Side-chain edits at the interface of a nanobody and a trypsin-like peptidase domain

The starting design was a 122-residue nanobody modelled against a trypsin-like peptidase domain-containing protein from Actinomycetes, where it sat over the C-terminal helix of the sequence shown and the neighbouring loops and strands. All structures and changes in binding were computed, and none was measured experimentally. Residues are numbered sequentially along each chain, not by an antibody scheme.

Target: MVSVDVRGGRGVIGSGFRVAIPGIVVTNAHILQGATEVSVILRNGTRRTARVLGSAPDYDIAALQVDDSGLPPLHSRSGLADVRTGDPVLTIGYQHGAADAVTSGTVRALNHPVRLGDGGAEIGVVQTDAAITLDAGWGPLVNTRGEVLGVLTTIATPRNETGSTGSTFAIPVDVARREAMKIVAGA

Starting design: EVQLQASGGGFVQPGGSLRLSCAASGSTSGFFMRGWFRQAPGKEREFVSAIGLGGGARSYYADSVKGRFTISRDNSKNTVYLQMNSLRAEDTATYYCAPIRDLIGLGPEDYWGQGTQVTVSS

This is the structural model for those sequences.
């Protein structure tokens, strides 16, 4: 995982993860809104300027490119086929590449329908009762083995709001990677 | 199921050129990119190049091959090419063509096919 530092607009700090193609980082689309400069901060504190390749706002996913192709790709798990409701999960907030805040919860729902943004299609997300730490930046949803299950998002609108307002949503990791792949490929 | 066949390897002197081909048959649904990877004896498989298959295709290269290798495609033939120029001894490897699905690609334990051998030697 790396930190994503966005200058301009809201001045947000977020998180991202690297993929198999050198220099590509996946992060949230909404944190880039209004940005004048985007940087990636490595675990050793090194800052790299990032170019925005594109975004998929309907899925709250964006892809960045950095000139640091020497870094190894981050390992992540396959899709959610073996994930079940009730499974323990953690949210991780990153500051300077270290875990500053960890919250715990369980998987409340899989394939939970939400809309991201104003006019996007509904997508199925992971719903959890783990809290989001607002002062640590957005991080991954992981299982107890540290495997990434999804990308947290704060812009989800549930189709039928019948439950707690404390619900947290994550874009499934396989969806996040697939949508990022479309951006990276130039589709 | 997509089936990929890599070809075009051979023996070449340093400074020479080869053109590899990666032909696909079967369904390409769900694949947005195709990539070249290589493995030298005693080394881990490494990324070489990738190209997007859609209309606004983007190309990517490992630092070790930038400026010397060019990836291209011919979508009418479902084929991706790797033009390798200014070849060096360290380019000697088995070259594999693989689909890139969900940015994960194939792992070291997956079936990569036989690949195509490139040998650069005096």
């Amino acid at each position: 995982m790396v930190s994503v530092d966005v200058r301009g607009g809201r001045g947000v700090i977020g998180s991202g993860f690297r993929v198999a193609i050198p220099g590509i980082v996946v992060t949230n689309a909404h944190i880039l809104q209004g940005a004048t400069e985007v940087s990636v901060i490595l675990r050793n504190g090194t800052r790299r300027t990032a170019r925005v390749l594109g975004s998929a706002p309907d899925y709250d996913i964006a892809a960045l490119q950095v000139d640091d192709s020497g870094l190894p790709p981050l390992h992540s798990r396959s899709g959610l086929a073996d994930v079940r409701t009730g499974d323990p999960v953690l949210t991780i907030g990153y500051q300077h590449g270290a875990a500053d805040a960890v919250t715990s919860g369980t998987v409340r729902a899989l394939n939970h329908p939400v809309r991201l943004g104003d006019g996007g299609a509904e997508i199925g997300v992971v719903q959890t009762d783990a809290a989001i730490t607002l002062d640590a930046g957005w991080g991954p949803l992981v299982n107890t083995r540290g495997e990434v299950l999804g990308v947290l998002t704060t812009i989800a609108t549930p189709r039928n709001e019948t439950g707690s307002t404390g619900s947290t949503f994550a874009i499934p990791v396989d969806v996040a990677r697939r949508e990022a792949m479309k951006i990276v490929a130039g589709a | 199921e997509v089936q990929l066949q890599a070809s075009g390897g051979g023996f070449v002197q340093p400074g020479g050129s080869l053109r590899l081909s990666c032909a696909a048959s079967g369904s390409t649904s769900g694949f947005f990119m195709r990539g070249w990877f290589r493995q030298a004896p005693g080394k881990e498989r490494e990324f070489v190049s990738a190209i997007g298959l859609g209309g606004g295709a983007r190309s990517y290269y490992a630092d070790s091959v930038k400026g010397r290798f060019t990836i291209s495609r011919d979508n009418s033939k479902n084929t991706v090419y790797l033009q390798m120029n200014s070849l060096r001894a360290e380019d000697t490897a088995t070259y594999y063509c693989a689909p890139i699905r969900d940015l994960i690609g194939l792992g070291p334990e997956d079936y990569w096919g036989q690949g195509t051998q490139v040998t650069v030697s005096s």

Binder Met33 in CDR1 lay against target Ile21, Met181, Val184 and Ala185. In CDR3, Leu103 contacted target Val19, Ala180 and Met181 and shared a backbone hydrogen bond with Ala20. Framework residues Phe47 and Tyr60 covered the area around target Ile21, while Arg58 in CDR2 hydrogen-bonded to the target backbone. Each design below was built from and compared with the best so far, called the reference.

Design 1 carried Ile104→Phe in CDR3 and ranked about level with the start. The isoleucine had contacted only target Arg177, whereas the ring also reached Phe17, Val19, Val173 and Ala176. An aromatic group suits such a nonpolar patch, but the wider contact brought no predicted gain, and the reference was unchanged.

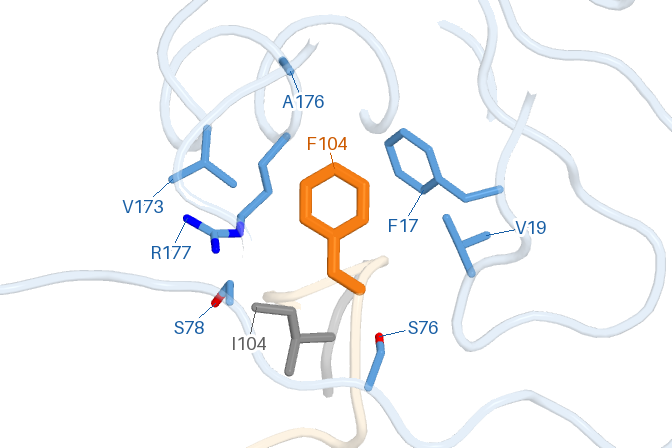
Ile104→Phe, with the old side chain in gray, the new in orange and target residues, including Phe17, Val19, Val173 and Arg177, in blue. Only one of the repeated predictions is pictured each time, with dashes for its possible hydrogen bonds; the discussion ignores those that don't recur across predictions.

Design 2 combined Met33→Ile, Gly56→Asp and Ile104→Phe and was predicted to bind better. Ile33 kept the methionine's nonpolar partners. In CDR2, Asp56 formed a backbone hydrogen bond with target Gly186, which the glycine had only grazed. Phe104 covered the same patch as before, adding target Val26 and a hydrogen bond to Ser76. The pose shifted, giving binder Gly54 and Gly55 backbone bonds to target Ala185 and Gly186 while binder Phe32 lost its packing. Because Phe104 alone had been neutral, the gain presumably needed at least one of the other edits. All three were carried forward.

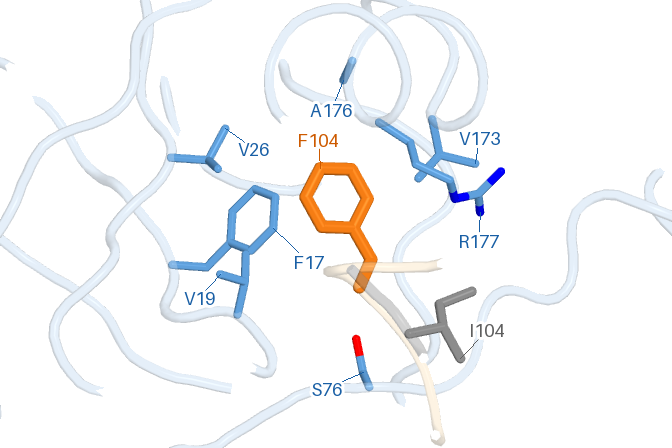
Ile104→Phe among target Phe17, Val19, Val26 and Arg177, with the old binder superposed on the new pose.

In design 3, Phe32→Gln in CDR1 left predicted affinity about the same. The ring had only brushed target Ala185, and the glutamine lay just as lightly against Met181, Lys182 and Ala185, suggesting that the position had become peripheral. The edit was not kept.

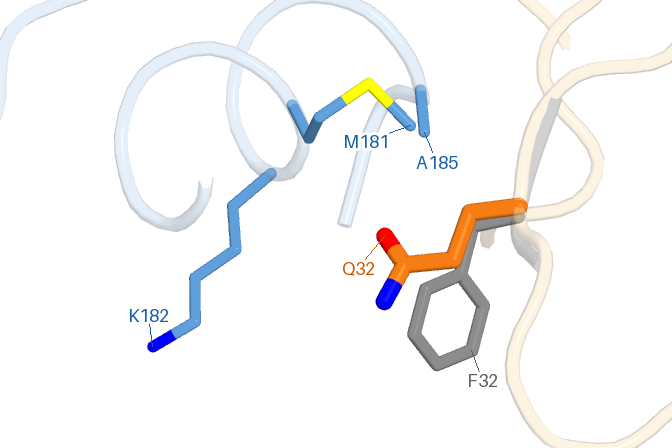
Phe32→Gln beside target Met181, Lys182 and Ala185.

Design 4 introduced Gly54→Ser in CDR2 with Gly105→Ala and Leu106→Pro in CDR3, and the ranking hardly moved. Binder positions 54 and 55 lost their backbone bonds to the target, and Ala105, like the glycine, made only glancing contact. Pro106 rested on target Ser76, whereas the leucine had no stable partner. These changes may have offset one another, and the reference stood.

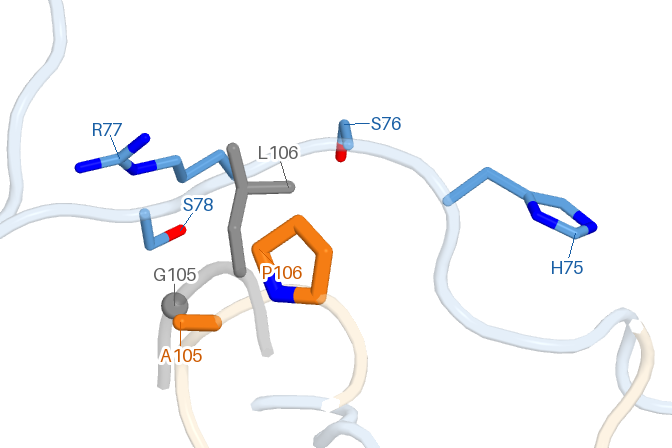
Leu106→Pro and Gly105→Ala near target His75, Ser76, Arg77 and Ser78.

Leu53→Ser in CDR2, design 5, gave neither a predicted gain nor a loss. Both side chains merely skimmed target Ala185, so the leucine had little nonpolar contact to give up. Binder Phe31 picked up target Lys182 and Ala187 without evident benefit, and the edit was dropped.

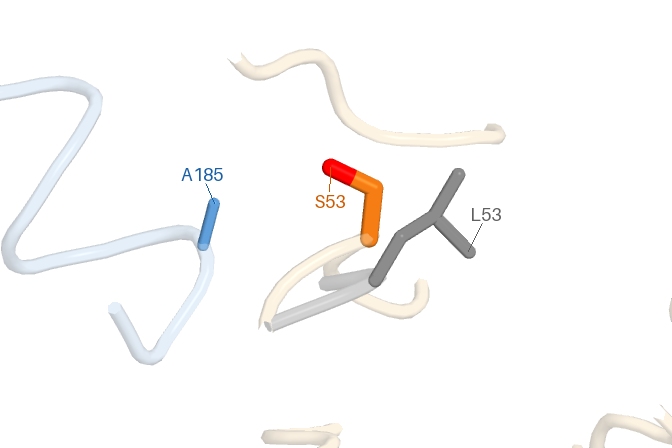
Leu53→Ser next to target Ala185.

Design 6, with Asp102→Glu, Leu103→Tyr and Phe104→Tyr in CDR3, was predicted to bind worse. Asp102 had formed a salt bridge with target Arg177, and Leu103 and Phe104 had covered the nonpolar surface between target Val19 and the helix. In the shifted pose, Glu102 and Tyr104 had no lasting contact, and Tyr103 lay against target Leu74. The loop appeared to have left its site, although no single edit could be blamed. None was retained.

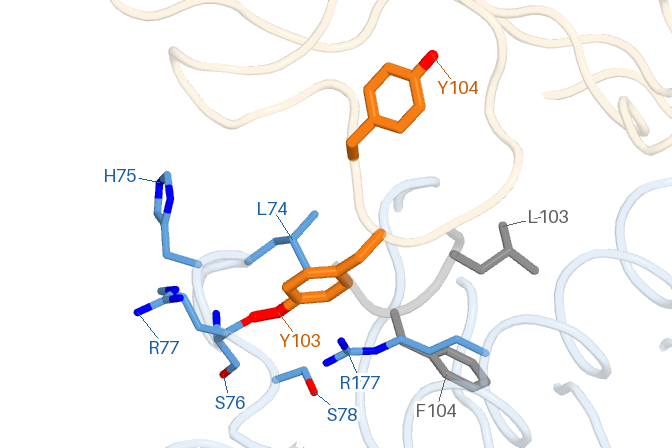
Phe104→Tyr and Leu103→Tyr near target Leu74, Ser76 and Arg177, with the old binder superposed on the new pose.

With Arg101→His in CDR3, design 7 ranked lower and was set aside. The arginine had lightly touched target Arg177 and Met181, and the histidine grazed only Arg177, a difference too small to explain the result. The backbone bonds of binder Gly54 and Gly55 also disappeared, so the effect may have been indirect.

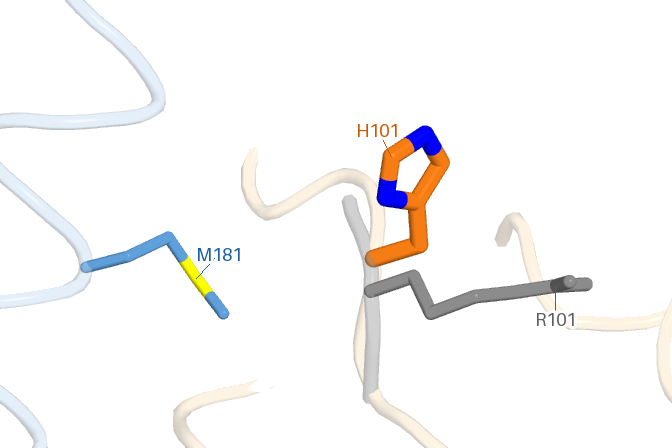
Arg101→His with target Met181.

Design 8 carried Phe32→Tyr and was predicted to bind about as well as the reference, which stayed in place. The phenylalanine had brushed target Ala185, and the tyrosine brushed Met181 as well. As with glutamine, a polar group seemed to matter little at this edge of the interface.

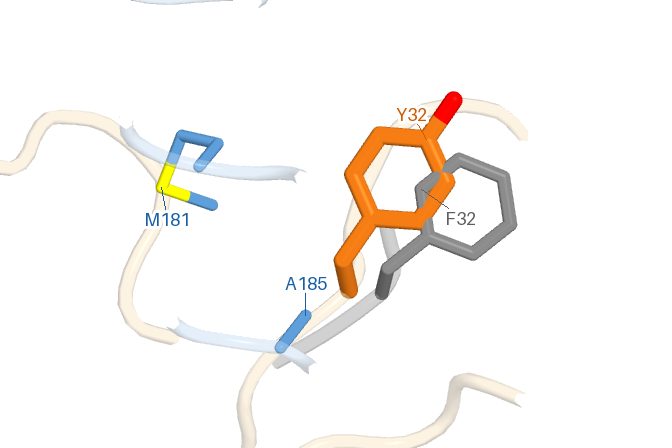
Phe32→Tyr beside target Met181 and Ala185.

In design 9, Leu103→Tyr alone decreased predicted affinity. The leucine had nestled among target Val19, Ile21, Ala180, Met181 and Val184, its backbone bonded to Ala20. The tyrosine lost all of this and lay loosely by target His75, Ser76 and Arg177. Its rigid, hydroxyl-bearing ring was probably a poor fit for that aliphatic pocket, and leucine was kept.

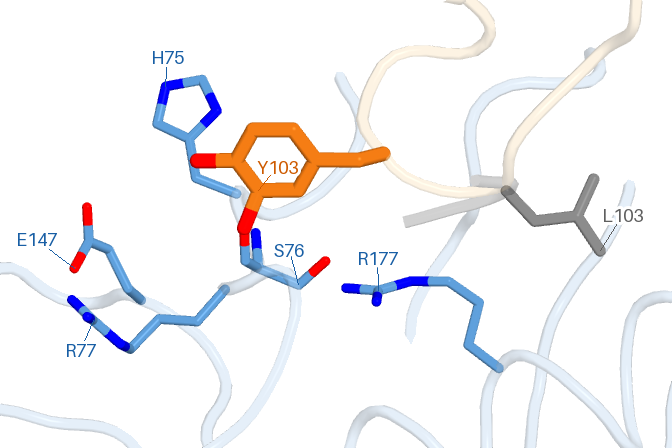
Leu103→Tyr near target His75, Ser76 and Arg177, with the old binder superposed on the new pose.

Gly52→Trp in CDR2, design 10, produced a large predicted loss and was rejected. The glycine had just touched target Ala185. The variant could not be placed reliably, so its contacts were unknown, but there was plausibly no room for an indole so near the end of the target helix.

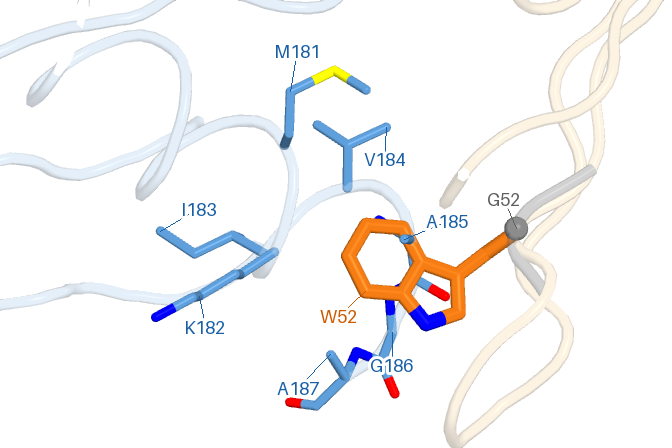
Gly52→Trp laid onto the earlier design's pose, with target Met181 through Ala187.

Design 11, Gly107→Ser in CDR3, ranked alongside the reference and did not replace it. Neither residue made persistent contact with the target, consistent with a position outside the interface.

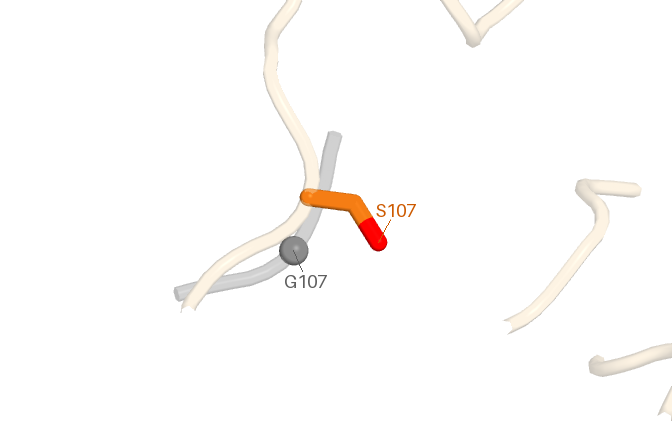
Gly107→Ser, with no target residue close enough to be drawn.

In design 12, Leu103→Met was predicted to weaken binding. Unlike tyrosine, methionine stayed in the pocket, keeping target Val19, Met181, Val184 and the bond to Ala20, but it exchanged Ile21 and Ala180 for Arg177. Nonpolar character alone thus seemed insufficient, and the branched leucine, which was retained, probably matched the pocket's shape more closely.

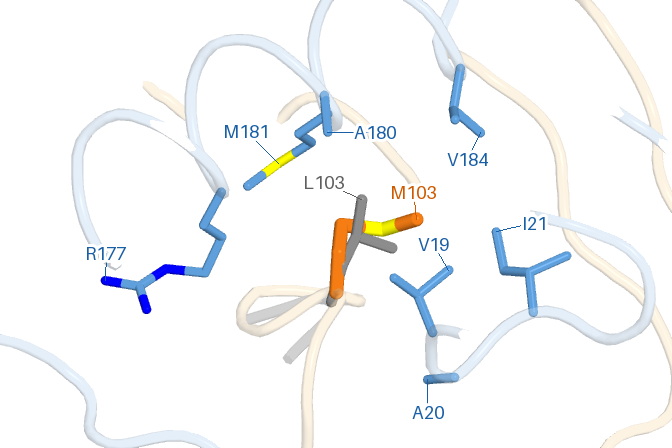
Leu103→Met among target Val19, Ile21, Ala180, Met181 and Val184.

Design 13 joined Phe32→Gln, Ala57→Pro and Leu106→Pro, and predicted affinity increased. The contacts offered little explanation. Position 32 still only grazed target Ala185, position 57 in CDR2 remained out of contact, and Pro106 just reached target His75 where the leucine had made no regular contact. Prolines restrict the backbone and may have steadied the loops, but Pro57 was never tested alone, and the other edits had each appeared in a neutral design. This became the reference.

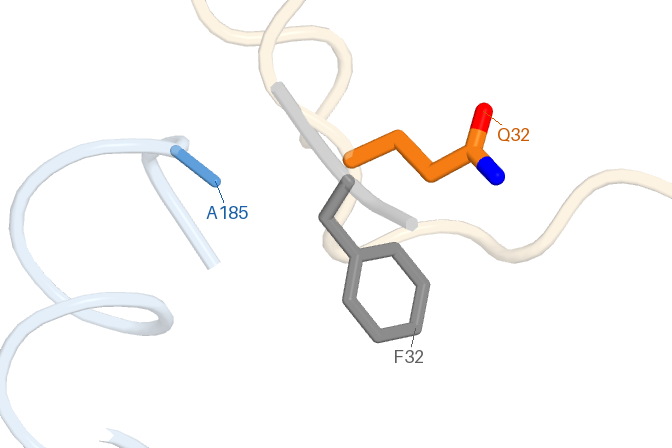
Phe32→Gln beside target Ala185.

Design 14 carried Asp56→Glu, Leu103→Asn and Pro106→Val and ranked far lower. Glu56 preserved the backbone bond to target Gly186, while Val106 lost the light touch on target His75. Asn103 left the pocket and only skimmed target Arg177. Binder Asp102 also lost its salt bridge, and Phe104 its contacts with target Phe17 and Val173. A polar amide at the leucine's nonpolar site was the likeliest cause, though it was not isolated. The edits were discarded.

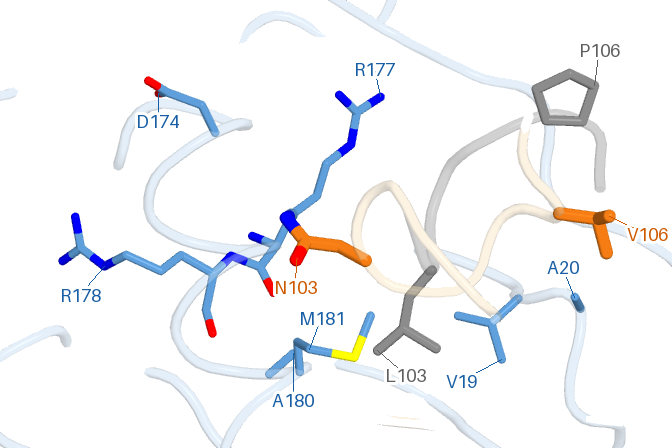
Leu103→Asn and Pro106→Val with target Val19, Ala20, Arg177, Ala180 and Met181.

Ile100→Thr in CDR3, design 15, was predicted to strengthen binding. The isoleucine had leaned on target Ile21, whereas the smaller threonine met Met181. The CDR2 backbone bonds also rearranged: those from Gly54 and Gly55 gave way to bonds from Asp56 to target Ala187 and from Arg58 to target Ala185. The shorter side chain may have let the binder settle differently against the target's C-terminus. Thr100 was carried forward.

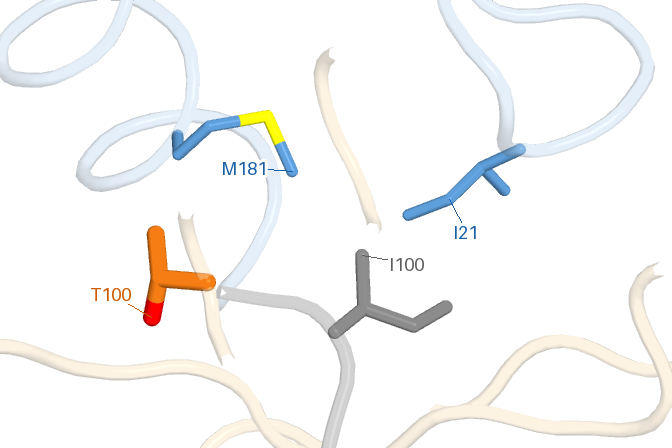
Ile100→Thr with target Ile21 and Met181.

Design 16, Pro106→Glu, gave a predicted loss. The proline had by then settled against target His75, while the glutamate contacted target Ser78 and formed a salt bridge with Arg177. Binder Arg101 lost its contacts with those same residues, and Phe104 lost target Phe17. The new charge pair apparently did not repay the displaced packing, and proline stayed.

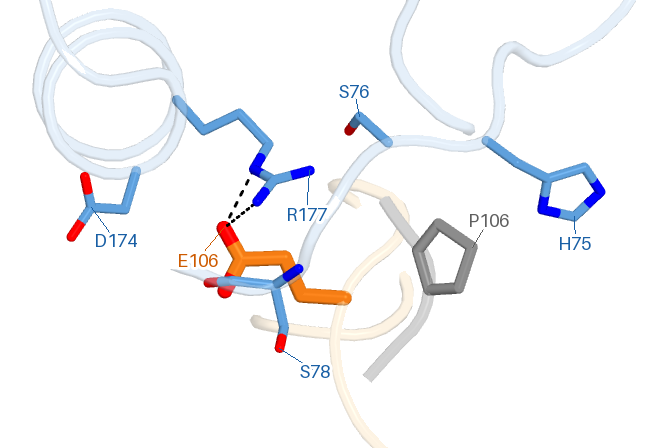
Pro106→Glu near target His75, Ser78 and Arg177.

Design 17 combined Ala50→Leu in CDR2 with Asp102→Tyr and Leu103→Gly and was predicted to bind far worse. Ala50 and Asp102 had lightly touched target Ile21 and Ala20, respectively, and Leu103 had engaged both. None of the replacements held a contact, the pose shifted, and binder Ile33 lost target Met181 and Ala185. Removing the leucine side chain probably emptied the pocket and loosened the loop, although the other edits may have contributed.

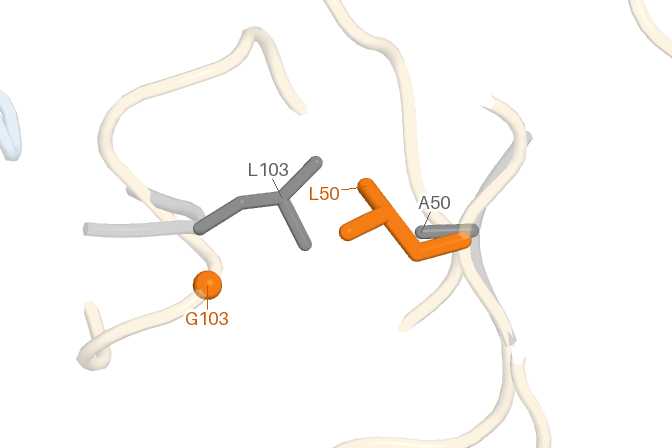
Leu103→Gly and Ala50→Leu, with the old binder superposed on the new pose and no target residue close enough to be drawn.

The best design overall was design 15, which carried Phe32→Gln, Met33→Ile, Gly56→Asp, Ala57→Pro, Ile100→Thr, Ile104→Phe and Leu106→Pro. It ranked far higher than the start, and its interface was predicted with confidence.

Final design: EVQLQASGGGFVQPGGSLRLSCAASGSTSGFQIRGWFRQAPGKEREFVSAIGLGGDPRSYYADSVKGRFTISRDNSKNTVYLQMNSLRAEDTATYYCAPTRDLFGPGPEDYWGQGTQVTVSS

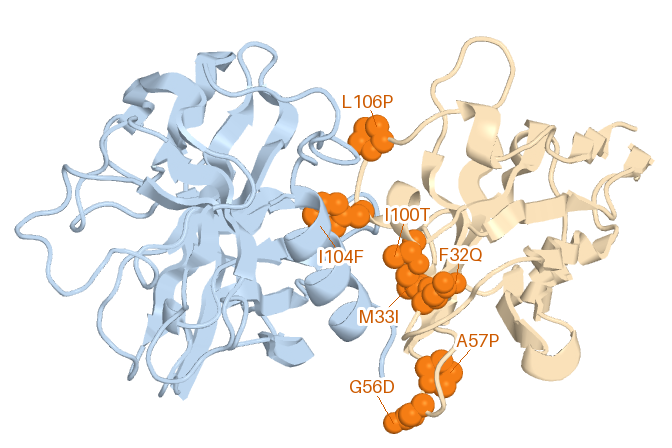
The final complex, with the target in pale blue, the binder in pale orange and side chains that differ from the start as orange spheres.

Overall, the predictions favored a binder that covered the nonpolar surface formed by target Val19, Ile21 and the C-terminal helix. The clearest preference was for leucine at binder position 103, since every design that replaced it ranked lower. Aliphatic Ile33 and aromatic Phe104 extended this cover, though neither was shown to help alone. The interface also rested on aromatic Phe47 and Tyr60 and hydrogen-bonding Arg58, none of which was varied, and on CDR2 backbone bonds to target residues 185 to 187. In the binder, the predictions preferred threonine to isoleucine at 100, arginine to histidine at 101 and proline to glutamate at 106, and tolerated the single edits at 32, 53 and 107. They disfavored a bulky residue at 52, a change of shape or polarity at 103, and a salt bridge gained at the expense of existing packing.